Side-chain changes in a minibinder against a DUF1033 protein

The target is a DUF1033 domain-containing protein from Planococcaceae. Its site combines an aromatic patch flanked by acidic residues, an adjacent basic pair, and a stretch rich in cysteine and aspartate. The binder is a helical protein of 94 residues. All structures here are computed, and every binding outcome is inferred from them without measurement.

Target sequence: MYEVIYMKADYEPWWMFEDWEEMIRSRQSFHTIEEARSYLEQMLGDFRNQYEHEEMRKNCFYAFWTKTETVYCDGCDDDQQIYHGVILMKDGKPHRIFEQ

Starting binder sequence: MTLREAVRELKEAVADPGAFAGKFGSIEDAFAELYNAVNRVLKKMRDEEVRRRLFRRMDEVRARMEEDPDNEEALDEAFRVGIELRDEALKELQ

Predicted complex (target, then binder):
Amino acid sequence: MYEVIYMKADYEPWWMFEDWEEMIRSRQSFHTIEEARSYLEQMLGDFRNQYEHEEMRKNCFYAFWTKTETVYCDGCDDDQQIYHGVILMKDGKPHRIFEQ
Amino acid sequence: MTLREAVRELKEAVADPGAFAGKFGSIEDAFAELYNAVNRVLKKMRDEEVRRRLFRRMDEVRARMEEDPDNEEALDEAFRVGIELRDEALKELQ
């Protein structure tokens, strides 16, 4: 079971801090890696048109952001950068896009 | 999870930073787990000034890890935050 996860948080998706699942905005499931890759590529293309910055880590985590999109952080009494995170998953674990 | 339980986990993590960090495959992974331990305590702290100051320091370490995931000095700073938080949280448990 493959999934493409979209999350919105004030940290990058590759940290997967303890509360990361609370930040998930959408989750799409696929039976094959080919379907998941197709969906992922479409989403990445859309986000590249929408956000100023992109970073990829470990070939399974993508972060998109625009510097002016921030949120006030009560815990630190300061503004935090909002990140739009995309994660490719297989069986509940991060999965590199080029692996089966 | 109670403050007492969260503090116990933090104490174990910072008691031997080298041993704690050695459990993980990277400096980045060790930081993420230390961050979780620190945040569990911070969420339960009553002292708002300590909570805000120490959370800000951890967030600054996260930014440094973003620039360089192998930054050992940044991980050391995260442990210093954890040690200070341990001491402050123990005052609330007295």

The binder presents its third helix (including positions 28 to 40) mainly to target Trp15, Phe17 and Glu18. Its fourth helix (including positions 48 to 66) runs from target Cys76 and Asp77 to Glu12, Trp14 and Trp15. Each mutant is built on the running best, initially the starting design.

1. Binder Glu66 changes to Asn. The glutamate hydrogen-bonds to target Trp14 and Trp15 and pairs with Arg57, but lies near Glu12 and Glu55. For this change, predicted binding is much higher, and the mutant becomes the running best. Asn66 gives up the salt bridge, keeps the tryptophan bonds and adds one to target Glu12. The neutral amide probably relieves charge repulsion while preserving hydrogen bonding.

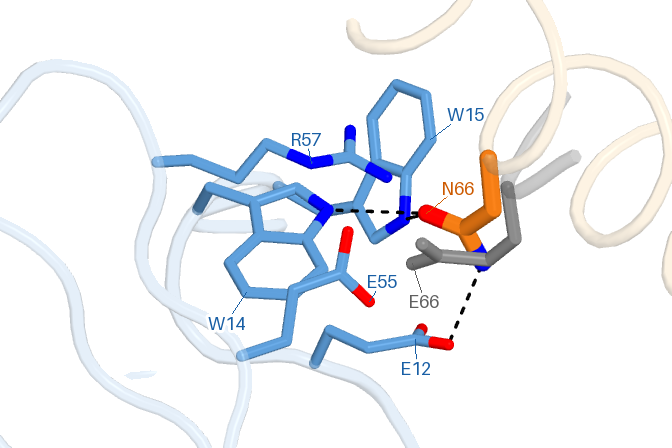
Glu66 to Asn, with the old side chain gray, the new one orange, and target Glu12, Trp14, Trp15, Glu55 and Arg57 blue. Throughout, dashed lines are the polar contacts of just the one model drawn; the text goes by what most predictions agree on, which may be fewer bonds.

2. The binder changes are Arg52 to Tyr, Asp59 to Asn and, in a loop, Pro69 to Asp. Arg52 rests against target Cys76 and Asp77, while the others graze Gln80 and Arg57, respectively. Relative to the running best, the mutant is an equivalent binder in prediction and is not kept. Tyr52 covers the same residues plus target Gly75, suggesting that arginine is dispensable here.

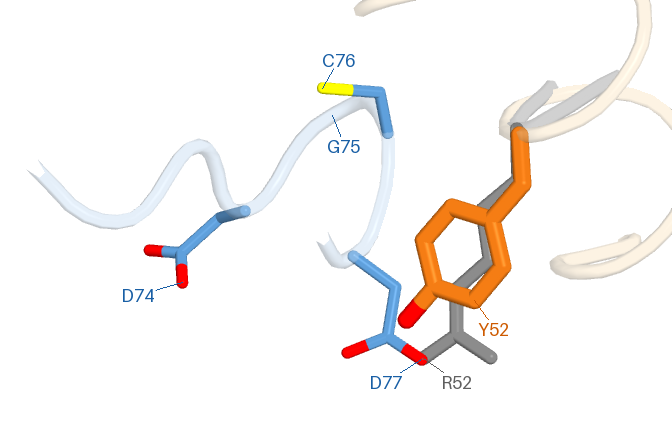
Arg52 to Tyr beside target Asp74 through Asp77.

3. Binder Ala32 changes to Arg, Asn36 to Ala and Asn66 to Ala. Ala32 touches target Phe17, Asn36 bonds to the Glu18 backbone, and Asn66 bonds to Glu12, Trp14 and Trp15. This mutant is predicted to bind far worse, and no reliable pose emerges. Lost hydrogen bonds and crowding at position 32 could both contribute.

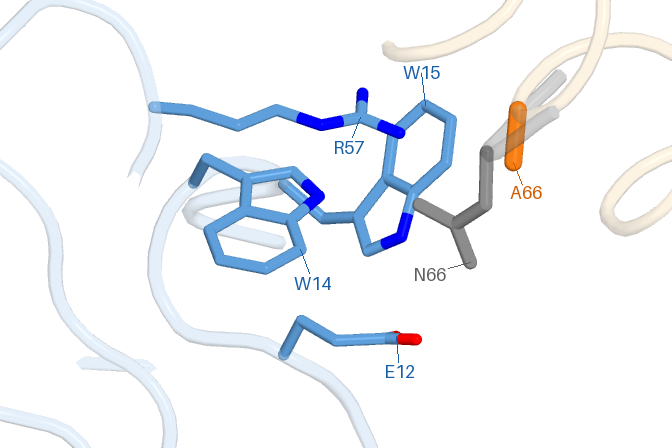
Asn66 to Ala among target Glu12, Trp14, Trp15 and Arg57.

4. Binder Arg51 changes to Asn and Arg62 to Met. Arg51 bonds to the target Gly75 backbone, while Arg62 lies against target Tyr11, Trp15 and Phe17 and pairs with Glu12. For these changes, computed binding is lower. Met62 preserves the aromatic contacts without the salt bridge, so charge may matter, although binder positions 51 and 56 also lose bonds to the target backbone.

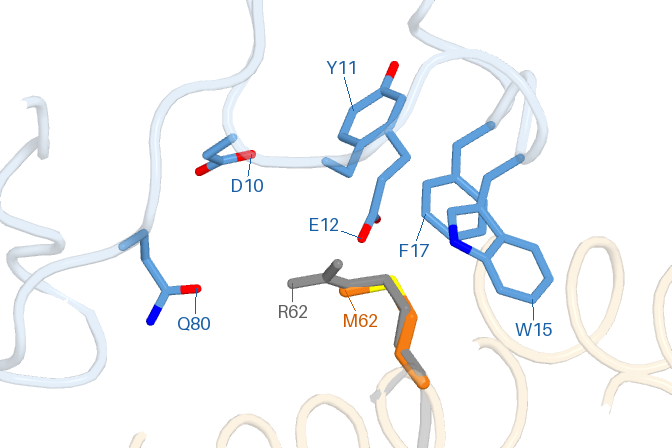
Arg62 to Met near target Tyr11, Glu12, Trp15 and Phe17.

5. Binder Glu60, which has no stable target contact, changes to Ala, and Met65, which touches target Trp15, changes to Leu. Relative to the running best, the pair makes a better predicted binder and is carried forward. Leu65 still meets Trp15. Its less flexible side chain may suit the ring, but neither change is tested alone.

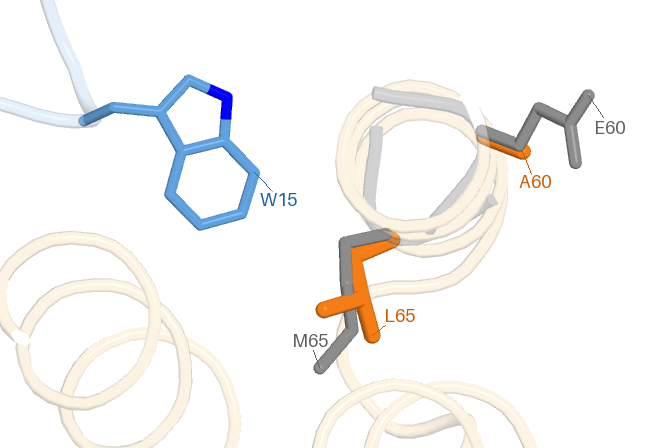
Met65 to Leu and Glu60 to Ala, with target Trp15.

6. Binder Glu48, on the fourth helix without a lasting target contact, changes to Lys. This mutant is expected to bind about the same and is not kept. Lys48 also finds no partner, which probably explains the tolerance of a reversed charge.

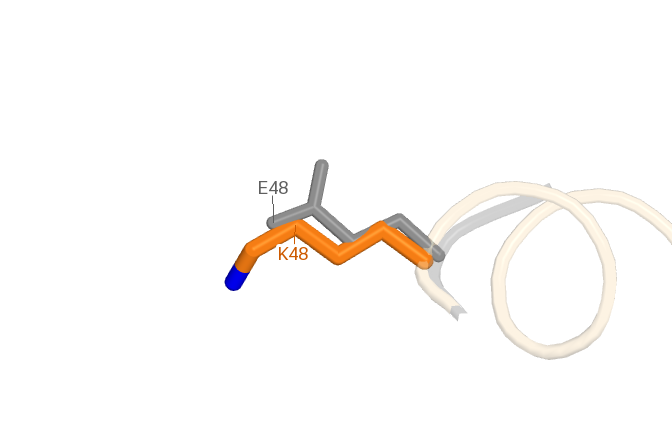
Glu48 to Lys, with no target residue near enough to draw.

7. Binder Phe31 changes to Ile, Phe55 to Tyr and Asp59 to Pro. Phe31 contacts target Trp15 and Phe17, Phe55 contacts Cys76, and Asp59 skims Gln80. For this set, modelled binding is much lower. Ile31 loses target Phe17, although Tyr55 adds Cys73 and Gly75 and Pro59 meets Gln80. Reduced aromatic packing and a proline straining the helix are plausible causes.

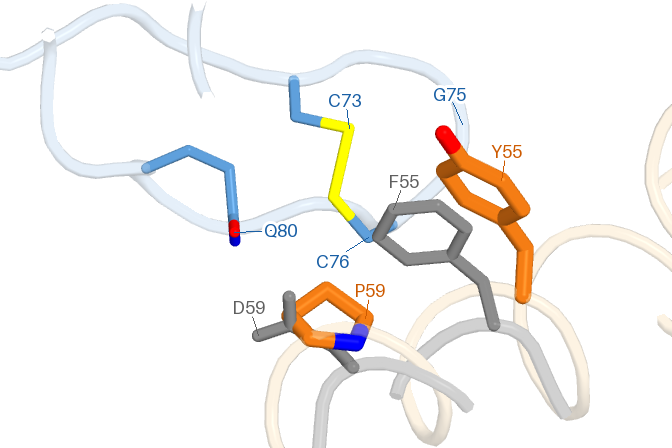
Phe55 to Tyr and Asp59 to Pro, with target Cys73, Gly75, Cys76 and Gln80.

8. Binder Glu28, against target Trp15, changes to Lys, and Ala32, against target Phe17, changes to Glu. Relative to the running best, the result is a far poorer predicted binder with no dependable pose. Lys28 may be repelled by target Arg57 and Lys58, and Glu32 would bring bulk and charge to an aromatic surface.

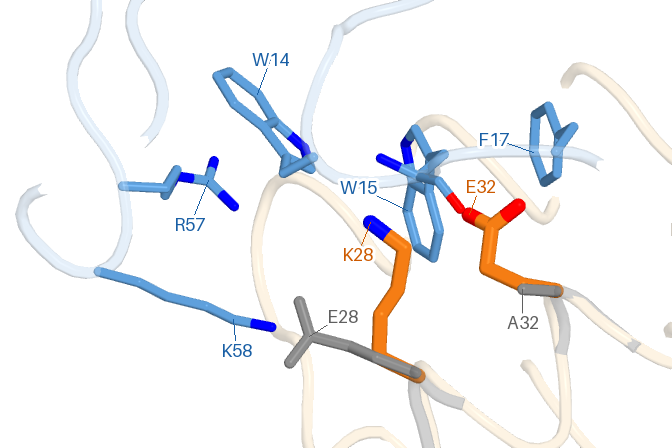
Glu28 to Lys and Ala32 to Glu, overlaid on the earlier pose with target Trp15, Phe17, Arg57 and Lys58.

9. Binder Arg56 changes to Asp and Leu65 to Phe. Arg56 bonds to the backbone of target Cys76 and Asp77, and Leu65 touches Trp15. This mutant is predicted to bind far worse and cannot be placed with confidence. Aspartate probably suits the target's acidic stretch badly, though the larger Phe65 may contribute.

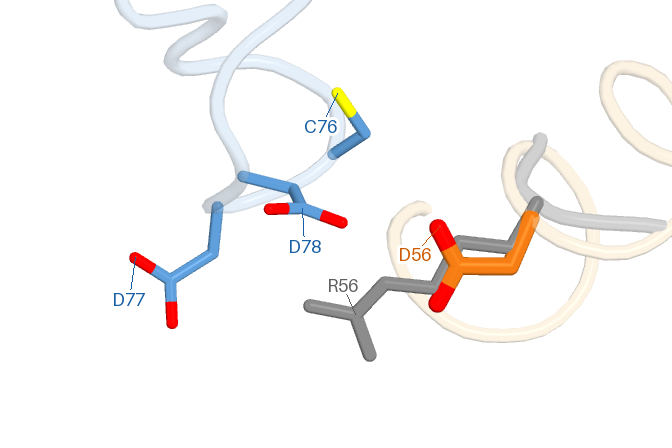
Arg56 to Asp, overlaid on the earlier pose with target Cys76, Asp77 and Asp78.

10. Binder Arg52 changes to Lys and Asn66 to Pro. Arg52 lies on target Cys76 and Asp77, while Asn66 bonds to Glu12, Trp14, Trp15 and Arg57. For this pair, predicted binding is much lower. Lys52 makes only glancing contacts, and Pro66 touches target Trp15 but forms none of those bonds. Proline, which lacks a hydrogen-bond donor and disturbs helices, is the likelier cause.

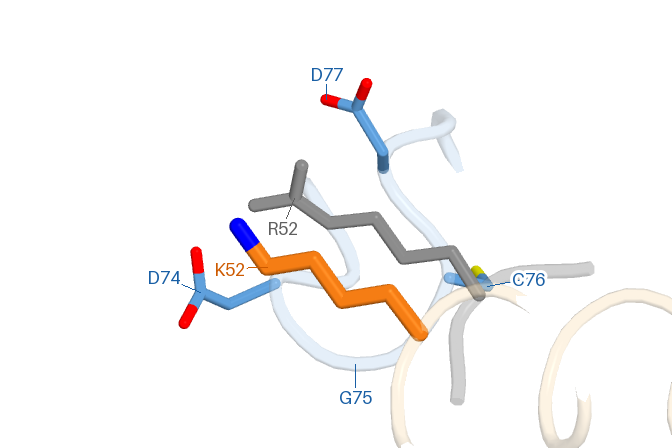
Arg52 to Lys beside target Asp74 through Asp77.

11. Binder Arg51 changes to Ser, Arg52 to Lys and Asp59 to Leu. Arg52 contacts target Cys76 and Asp77, whereas the others only brush Gly75 and Gln80, respectively. Relative to the running best, these changes make a better predicted binder, and all are carried forward. Lys52 now forms a salt bridge with target Asp77, and Leu59 settles against Cys76. Both charge pairing and nonpolar packing may help, but their shares are unresolved.

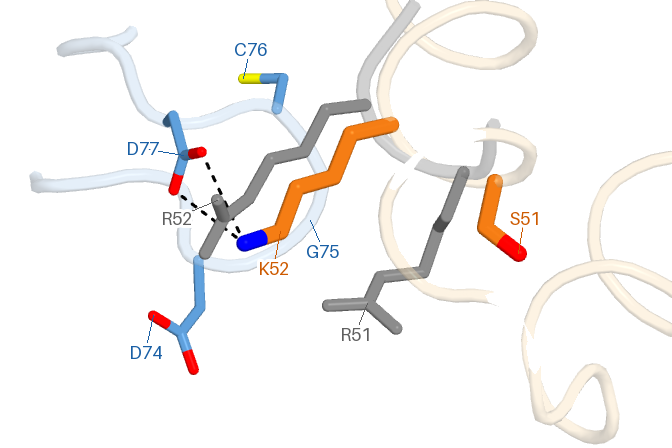
Arg52 to Lys and Arg51 to Ser beside target Asp74 through Asp77.

12. Binder Asn66, hydrogen-bonded to target Glu12, Trp14 and Trp15, changes to Leu. This mutant is computed to bind worse. Leu66 touches the same residues and keeps its backbone bond to target Arg57, but its side chain cannot hydrogen-bond. Because the two residues are similar in size, the polar amide appears to be what matters.

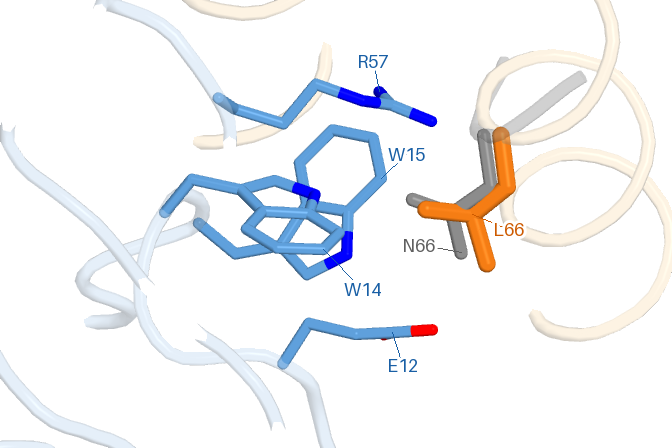
Asn66 to Leu among target Glu12, Trp14, Trp15 and Arg57.

13. Binder Glu28 changes to Gln, Arg56 to Thr and Leu65 to Phe. Glu28 pairs with target Arg57 and Lys58, Arg56 bonds to the Cys76 backbone, and Leu65 meets Trp15. For this set, expected binding is lower. Gln28 trades its salt bridges for a hydrogen bond to target Arg57, and Thr56 scarcely reaches Cys76. Phe65 stays on Trp15 but may displace its binder neighbours, since Arg62 loses its salt bridge and Asn66 its tryptophan bonds.

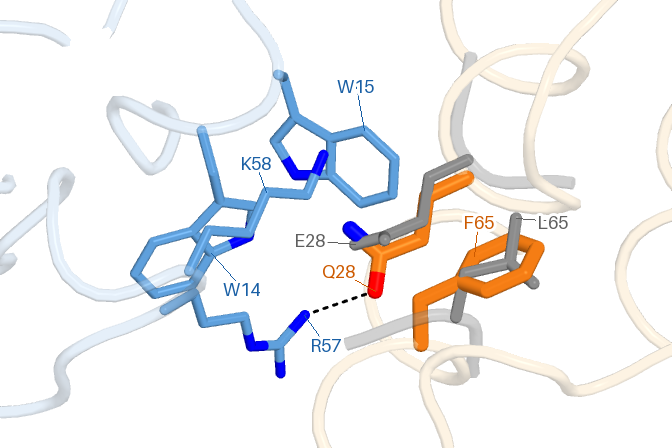
Glu28 to Gln and Leu65 to Phe, with target Trp14, Trp15, Arg57 and Lys58.

14. Binder Tyr35, against target Phe17, changes to Met, and Pro69, which grazes target Arg57, changes to Gln. Relative to the running best, the pair makes an equivalent modelled binder and is not kept. Both contacts persist, suggesting that a nonpolar chain can replace the ring at position 35.

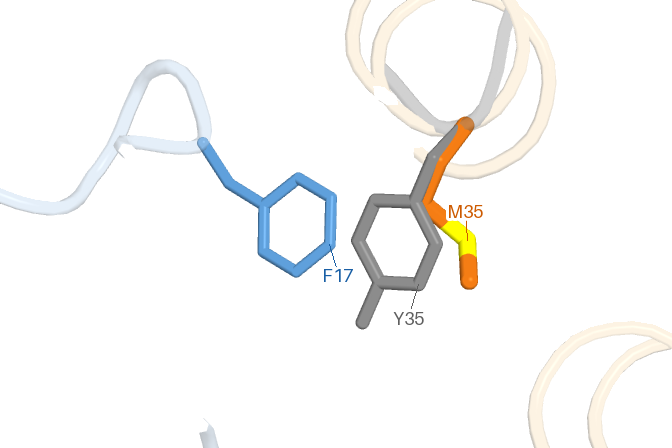
Tyr35 to Met beside target Phe17.

15. Binder Ala32, against target Phe17, changes to Met, and Asn36, bonded to the target Glu18 backbone, changes to Tyr. This mutant is predicted to bind far worse. Both residues still touch their partners, but the backbone bond disappears, as does the bridge from binder Arg62 to target Glu12. The added bulk may keep the helix from seating closely.

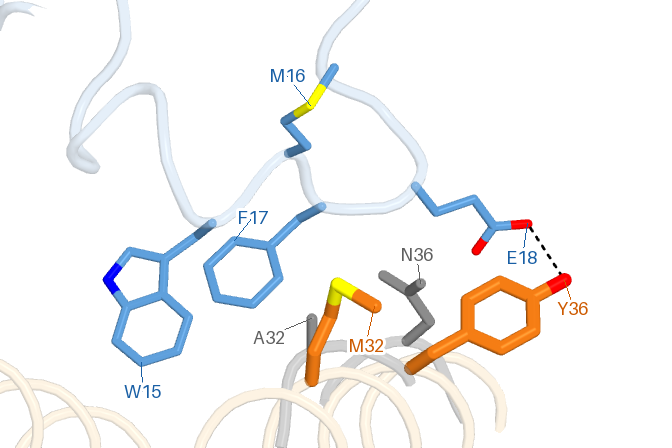
Asn36 to Tyr and Ala32 to Met, with target Trp15 through Glu18.

16. Binder Ser51 changes to Thr, Phe55 to Leu and Arg62 to Glu. Ser51 skims target Gly75, Phe55 covers Cys73, Gly75 and Cys76, and Arg62 spans the aromatic patch, bonding to Glu12 and the Asp10 backbone. For these changes, computed binding is much lower, with no trustworthy pose. Repulsion between Glu62 and target Glu12 is a likely factor, perhaps compounded by the smaller Leu55.

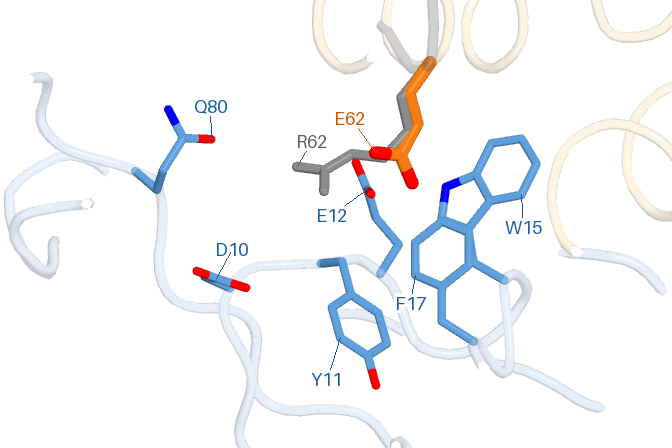
Arg62 to Glu, overlaid on the earlier pose with target Asp10, Tyr11, Glu12, Trp15 and Phe17.

17. Binder Ala32, which touches target Phe17, changes to Tyr. Relative to the running best, this change alone makes a far poorer predicted binder. Tyr32 adds packing and a backbone bond at target Met16, yet binder Glu28 and Arg62 lose their salt bridges to target Arg57 and Glu12. The ring probably acts as a wedge, gaining local contacts at the expense of the wider fit.

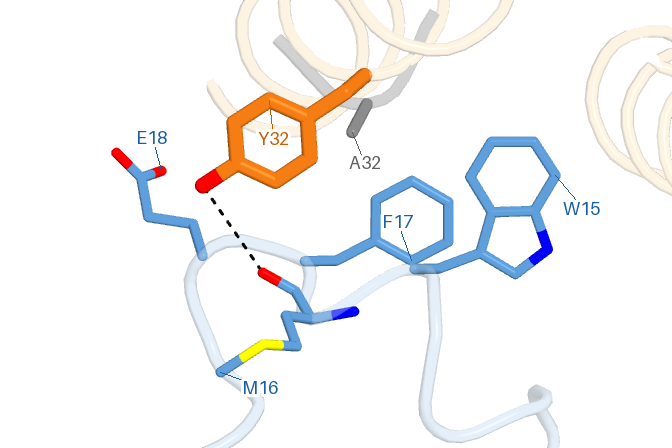
Ala32 to Tyr beside target Trp15 through Glu18.

18. Binder Phe31 changes to Ala, Arg40 to Tyr and Arg62 to Met. Phe31 and Arg62 both contact target Trp15 and Phe17, while Arg40 pairs with target Glu18 and Arg62 with Glu12. This mutant is expected to bind far worse, and its placement is uncertain. Removing an aromatic ring together with both charges probably strips away too much of the interface.

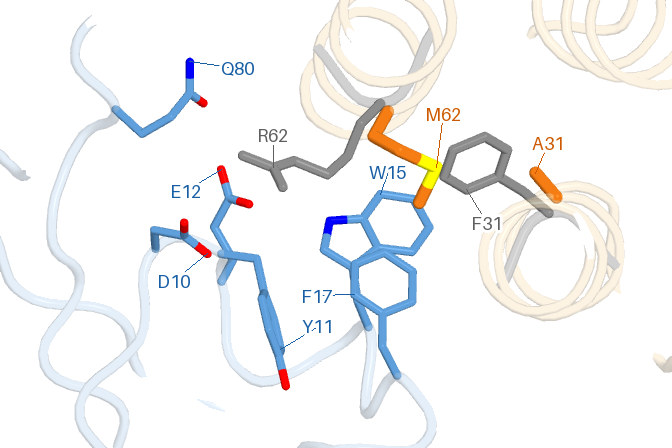
Arg62 to Met and Phe31 to Ala, overlaid on the earlier pose with target Tyr11, Glu12, Trp15 and Phe17.

19. Binder Leu65 changes to Trp and Asn66 to Asp. Both touch target Trp15, and Asn66 hydrogen-bonds to it and to Glu12 and Trp14. For this pair, predicted binding is lower. Trp65 stays against Trp15, but Asp66 retains only a marginal contact with target Arg57. Renewed repulsion from target Glu12 and crowding by Trp65 are both plausible.

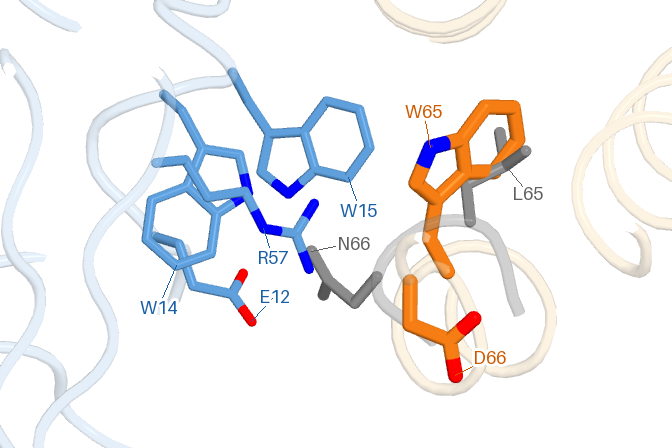
Asn66 to Asp and Leu65 to Trp, with target Glu12, Trp14, Trp15 and Arg57.

The best design overall is mutant 11, which carries Ser51, Lys52, Leu59, Ala60, Leu65 and Asn66. Its interface is confidently modelled, and it is predicted to bind far better than the start.

Final binder sequence: MTLREAVRELKEAVADPGAFAGKFGSIEDAFAELYNAVNRVLKKMRDEEVSKRLFRRMLAVRARLNEDPDNEEALDEAFRVGIELRDEALKELQ

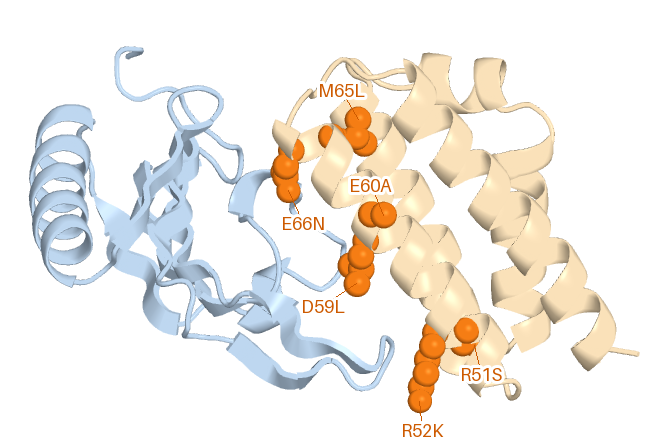
The final complex, with the target pale blue, the binder pale orange and side chains that differ from the start as orange spheres.

The predictions favor a binder that surrounds target Trp15 and Phe17 with closely fitted nonpolar groups: a ring at position 31, a small alanine at 32, tyrosine or methionine at 35, and leucine at 65. Beside these, they favor Arg62, which combines aromatic packing with a bridge to target Glu12, and a neutral, hydrogen-bonding asparagine at 66.

At the edges, the favored design matches charges, with binder Glu28 facing target Arg57 and Lys58, Arg40 facing Glu18, and Lys52 facing Asp77. Binder Asn36 and Arg56 bond to the target backbone, while Phe55 and Leu59 cover target Cys76. The preferences at 32 and 66 are supported by single changes, whereas the others rest on combined changes and are less certain. The predictions disfavor bulk at 32, large rings at 65, acidic residues at 56, 62 or 66, a positive charge at 28, and proline within the fourth helix.